Q: The target is Methylated-DNA-[protein]-cysteine S-methyltransferase DNA binding domain-containing protein.

Target sequence: MEQGTFTDQVYQVVARIPYGRVATYGQIAFFIGAPRSARQVGNALSHTPSFLSLPCHRVVNRLGRTAPGWTEQRRLLEGEGVSFRENGTVDLARSLWRPEE

Starting minibinder: QPARYSLRLINQARVGGEQYFFMLARNEESGKESRWVFRQRGNKLELVPLNKKLPIEKQLKEIYKSQGFSKKEQKKFKKAFKKFLKKSKKYLQ

The predicted pose of the binder on its target:
């Protein structure tokens, strides 16, 4: 129950990230009640089954950096209208998902 | 290596011209099961997000917003969702 519950919670939160917005690994960890598990969130997303159509490209680190080695991630985000700063990070002030109640 | 899941279909419904599948997903390594709801998108299944921390009625309200359901569509989806909860309960205890 617990392993599937954590990974399930990660997938459910990621599925909620709107088009044109991003979330950080830490933000997702916080939303699922495991605020110290940002690395485990990243690990779960790296193993996402191909049959799930999750918007994993909308997840970045706390500085707005895309996943290392995923060269297409920036292009996908830019196609959704997400702005990048000169240093190559997402402009979180403009694009961070703010899931209000 | 992608995580491996076995999916079991519990029920399905067509709502607003879209096909929805209500499934139990069992992680093949841990044996743990979770409720997943999918909307068909071409050859792939798109996960319909469930905010499982909320009461059922609030979960439904979030789904209605995310899927853009009319009042008639909400009624149809709610019936299917509640059937799913009832039929799948024994597998999650």
């Amino acid at each position: 129950m617990e392993q599937g519950t954590f990974t399930d919670q990660v997938y459910q939160v990621v599925a909620r990230i709107p088009y044109g917005r991003v979330a950080t690994y830490g933000q997702i960890a916080f939303f699922i009640g495991a605020p110290r598990s940002a690395r485990q969130v990243g690990n779960a997303l790296s193993h996402t089954p191909s049959f799930l159509s999750l918007p994993c490209h909308r997840v970045v680190n706390r500085l707005g950096r895309t996943a290392p080695g995923w060269t297409e991630q920036r292009r996908l985000l830019e196609g959704e209208g997400v702005s990048f700063r000169e240093n190559g990070t997402v402009d979180l002030a403009r694009s961070l998902w703010r899931p209000e109640e | 290596q992608p995580a491996r899941y076995s999916l079991r279909l519990i029920n399905q419904a067509r709502v607003g011209g879209e096909q929805y599948f209500f499934m139990l997903a069992r992680n093949e390594e841990s044996g743990k099961e979770s409720r997943w709801v999918f909307r068909q998108r071409g050859n792939k299944l798109e996960l319909v997000p469930l905010n499982k921390k909320l009461p059922i009625e609030k979960q439904l309200k979030e789904i209605y917003k995310s899927q853009g359901f009319s009042k008639k569509e909400q009624k149809k989806f709610k019936k299917a969702f509640k059937k799913f909860l009832k039929k799948s309960k024994k597998y999650l205890q």

A: All structures and binding outcomes here are computed predictions, not measurements.

Q: Which binds more strongly, the starting binder or its A3L variant?

A: Neither; they are predicted to be about equivalent. Binder position 3 keeps its backbone hydrogen bond with target H47, while its packing shifts from target P49 to H47. Binder Y5 loses contact with target Y11. The starting design remains the current lead.

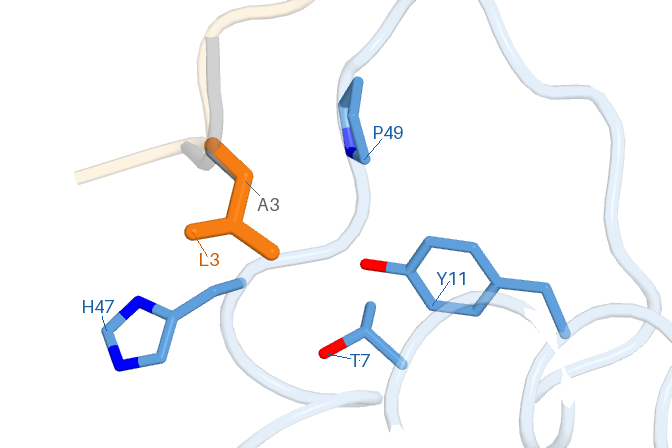
A3L near target Y11, H47 and P49, with the old side chain gray, the new one orange and target residues blue. These views use one predicted model apiece and draw its polar contacts as dashes; the discussion ignores those that don't recur across predictions.

Q: Does L47P improve complementarity at the interface?

A: No, predicted binding worsens. Binder L47, on the fourth strand, rests against target L54, whereas the variant cannot be placed reliably. Proline lacks a backbone NH and may distort the strand.

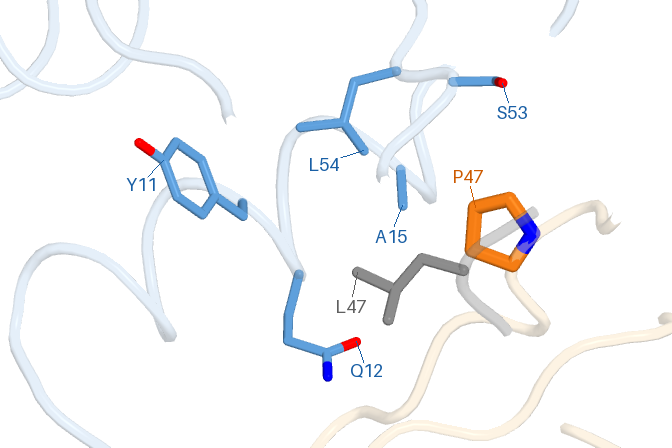
L47P with target Y11, Q12, A15 and L54.

Q: Should I expect F38L+P55S to boost binding?

A: Yes, a boost is predicted, and this becomes the current lead. On the binder's third strand, F38 packed against target L52, which leucine only grazes. Loop position 55 has no steady contact either way. However, binder L45 gains backbone hydrogen bonds with target F51 and S53, and binder K44 meets S53. The smaller leucine may let the backbones approach, but neither substitution is tested alone.

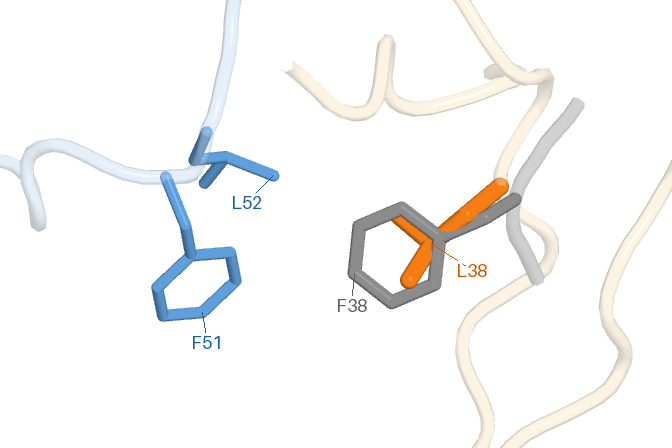
F38L beside target F51 and L52.

Q: What is the expected outcome of Q1R?

A: Binding is likely comparable, so the current lead stays. The binder's first residue trades packing against target H47 for a backbone hydrogen bond to it, and binder Y5 reaches target F51, with no evident net benefit.

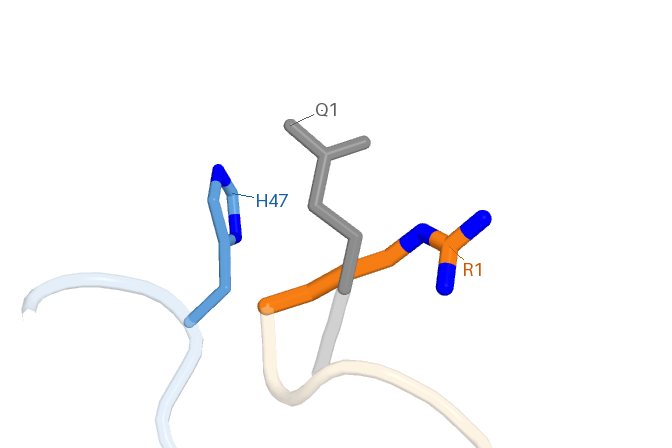
Q1R beside target H47.

Q: True or false: Q1N changes binding very little.

A: True, as modelled. Asparagine also replaces packing against target H47 with a backbone hydrogen bond. Such a bond needs no particular side chain, which may explain this position's tolerance.

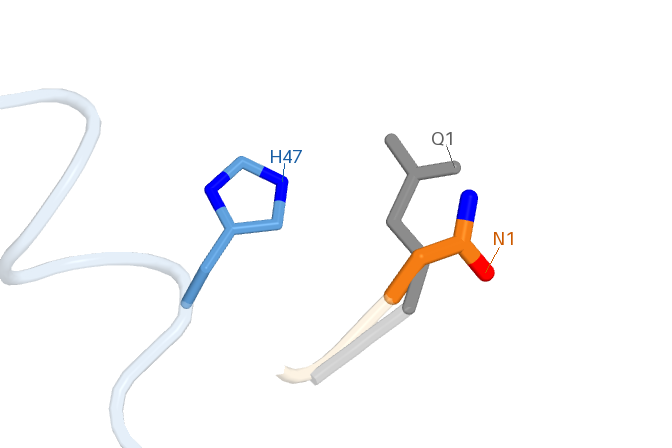
Q1N beside target H47.

Q: Which binds more strongly, P2E+S34A+L47Y or the current lead?

A: The current lead, by a wide predicted margin. Binder E2 packs against target P49 and S50 and hydrogen-bonds to S50, where proline made only glancing contacts. Binder position 34 still touches target D8. Binder L47, by now nestled against target Y11, Q12, A15 and L54, becomes a tyrosine that keeps those partners, adds L52 and hydrogen-bonds to D8. These extra contacts do not explain the decline.

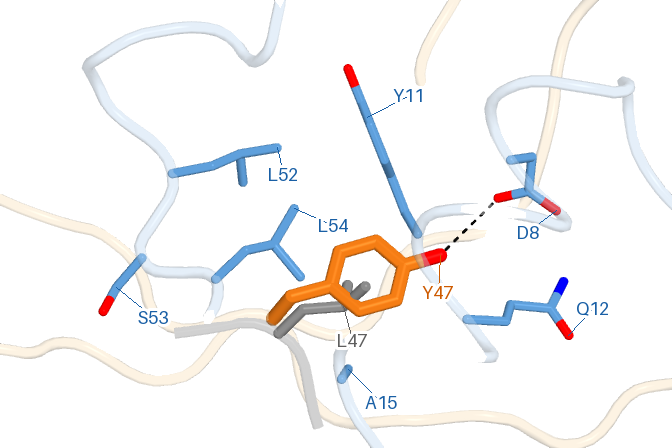
L47Y among target D8, Y11, Q12, A15, L52 and L54.

Q: Does L45K improve the fit to the target?

A: No, predicted binding worsens greatly. Binder L45 pairs its backbone with target F51 and S53, but the variant has no dependable binding pose. A charge may be unwelcome beside the nonpolar ring of F51.

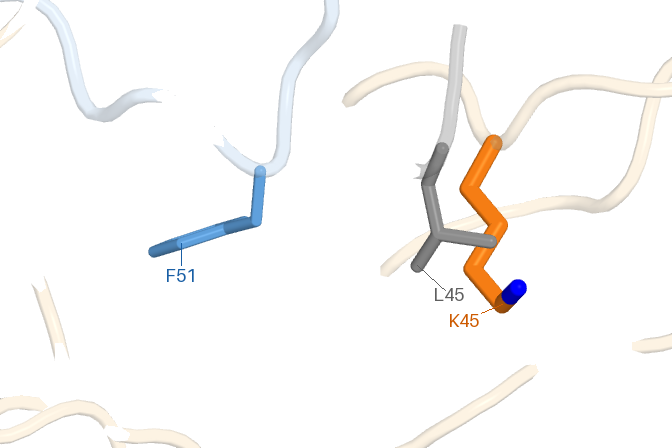
L45K beside target F51.

Q: Should I expect a boost from L45V?

A: No, expect a decline. Valine keeps the backbone bonds with target F51 and S53 and even adds packing on F51, so the contacts offer no clear reason. Leucine's shape may matter as well as its nonpolar character.

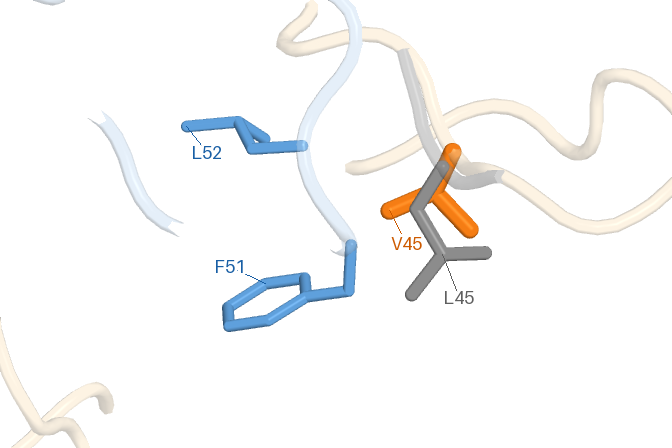
L45V with target F51 and L52.

Q: What outcome is expected for L7E+L45V+L50I?

A: Binding is likely to be severely impaired. In the current lead, binder L7 lies against target F51, L45 pairs with the same target loop, and the backbone of binder L50 bonds to target Q12. No trustworthy pose emerges for the variant. Glutamate may suit F51 poorly, though L45V is already unfavorable alone.

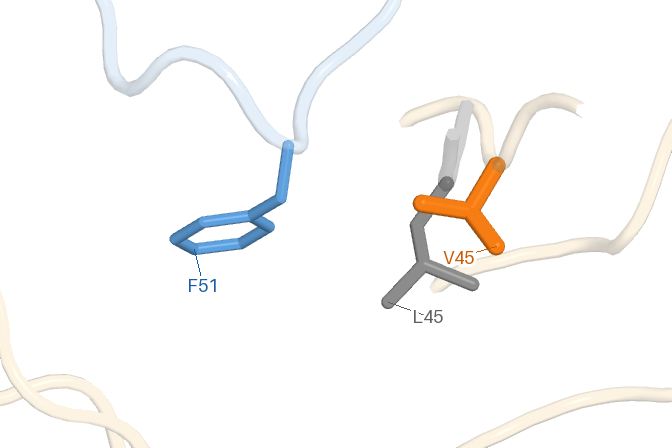
L45V beside target F51.

Q: True or false: L7F+L47Y makes little difference.

A: False; predicted binding deteriorates sharply. Binder L7 covers target F51, and binder L47 sits against target Y11, Q12, A15 and L54. With aromatic rings at both positions, the placement becomes uncertain, perhaps through crowding.

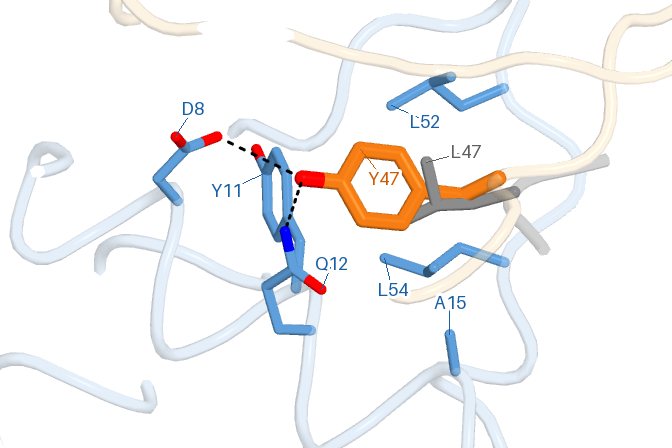
L47Y with target Y11, Q12, A15 and L54.

Q: How does L47A+L50M rank against the current lead?

A: The current lead is predicted to bind far more strongly, and the variant's pose is unresolved. Alanine would leave much of the patch around target Y11 and L54 uncovered, while methionine alters the residue whose backbone bonds to target Q12. This round cannot separate their effects.

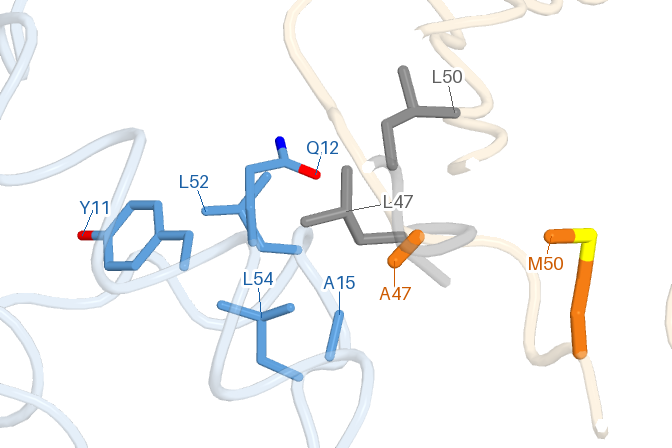
L47A+L50M near target Y11, Q12, A15 and L54.

Q: Does Q59V improve complementarity?

A: Yes, predicted binding improves, making this the current lead. Q59, in the binder's first helix, had no steady target contact, whereas valine packs against target M1. Binder K52 also gains contact with M1, and binder A3 with target P49. A small nonpolar side chain plausibly suits methionine better than a polar amide does.

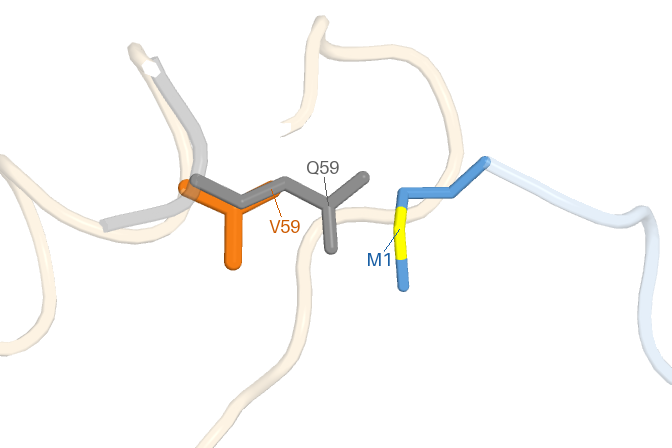
Q59V beside target M1.

Q: Should I expect S34A+K65R+L92F to boost binding?

A: Yes, a boost is predicted, and all three join the current lead. Binder position 34 goes from brushing target G4 and D8 to brushing E2 and D8. Position 65 still has no steady contact, and F92, in the binder's second helix, packs against target E2 as leucine did. Binder K52 gains packing and a backbone hydrogen bond with target Q3. The target's N-terminus may be better seated, but no single substitution can take the credit.

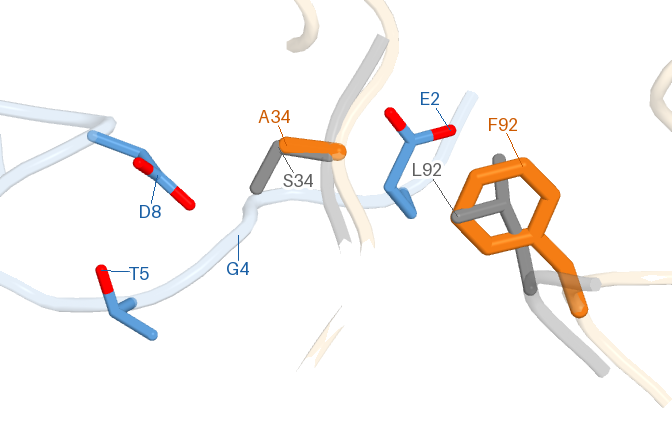
S34A+L92F with target E2, G4, T5 and D8.

Q: What is the expected outcome of L7F+R35D+P49A?

A: Binding is predicted to be much weaker, with no reliable pose. In the current lead, binder L7 meets target F51, and binder P49 rests on target A15 and R16. Binder R35 holds target E2 through packing, a backbone hydrogen bond and a salt bridge. Aspartate could repel that glutamate, although the other substitutions may also contribute.

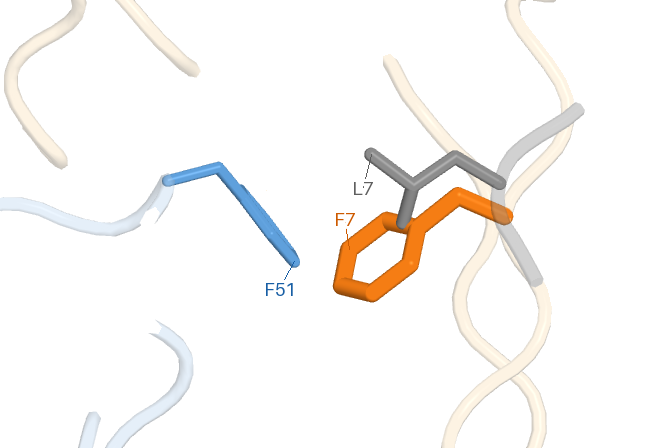
L7F beside target F51, with the variant laid onto the earlier design's pose.

Q: True or false: P2N+R35N changes binding very little.

A: False; modelled binding deteriorates greatly, and the binder's placement is uncertain. Binder P2 only skims target H47, T48 and P49, so removing the charge that pairs with target E2 seems the likelier cause, though it is not isolated.

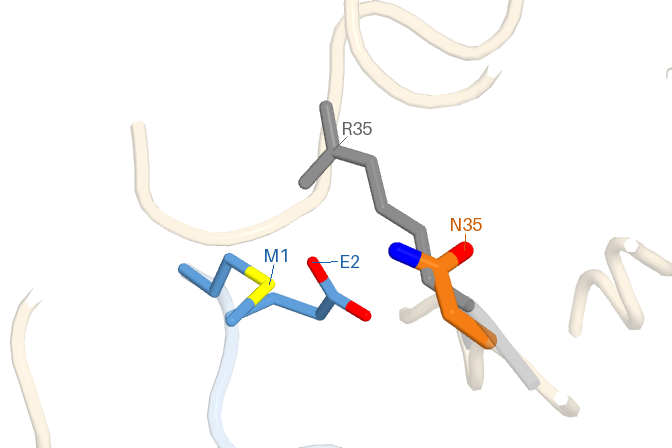
R35N near target M1 and E2, with the variant superposed on the earlier design's pose.

Q: Which binds more strongly, E33H+R35N+F92Q or the current lead?

A: The current lead is predicted to be far stronger. All three binder positions lose contact with target E2, and N35 merely grazes target Q12. Binder K52 loses its salt bridge to E2 and its packing on target Q3, and binder A3 leaves target P49. Binder A34 gains packing on target D8, and binder L54 a backbone bond with target M1, apparently too little to compensate.

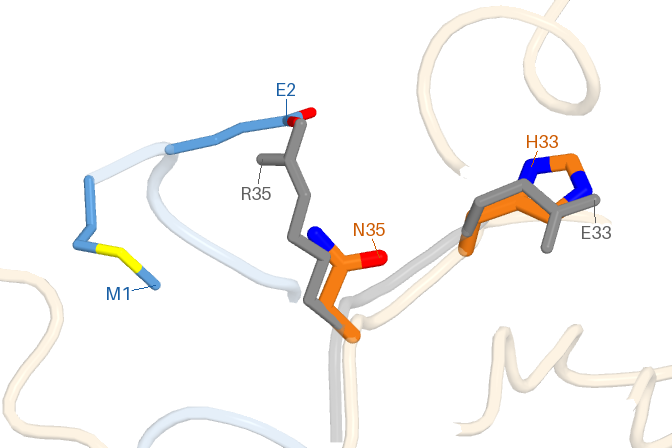
E33H+R35N near target M1 and E2.

Q: Which design is best overall?

A: The one carrying S34A+F38L+P55S+Q59V+K65R+L92F. It is predicted to bind far better than the start, with a confidently modelled interface.

Final sequence: QPARYSLRLINQARVGGEQYFFMLARNEESGKEARWVLRQRGNKLELVPLNKKLSIEKVLKEIYRSQGFSKKEQKKFKKAFKKFLKKSKKYFQ

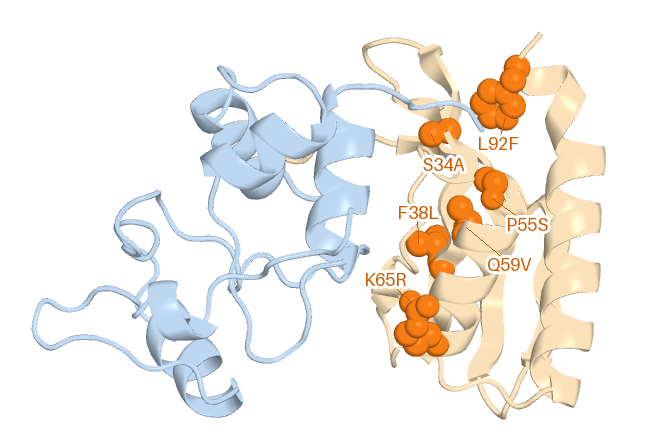
The final complex, with the target pale blue, the binder pale orange and side chains that differ from the start as orange spheres.

Q: What does this target want from a binder?

A: The predictions favor a strand that pairs with the backbone of target F51 and S53, with leucine preferred over valine or lysine at binder position 45. Nonpolar side chains surround it: binder L7 and W36 on target F51, binder L47 against target Y11, A15 and L54, and binder P49 on target A15 and R16.

They also favor enclosing the target's N-terminus, with nonpolar binder V59, F81 and L85 around M1, and positively charged R35 and K52, supported by F92, at target E2. Binder positions 1 and 3 appear tolerant.

They disfavor proline at binder position 47. Combinations that remove R35, put charge or bulk at position 7, or resize L47 also fare badly, though individual blame is uncertain. Extra contacts alone do not ensure better predicted binding.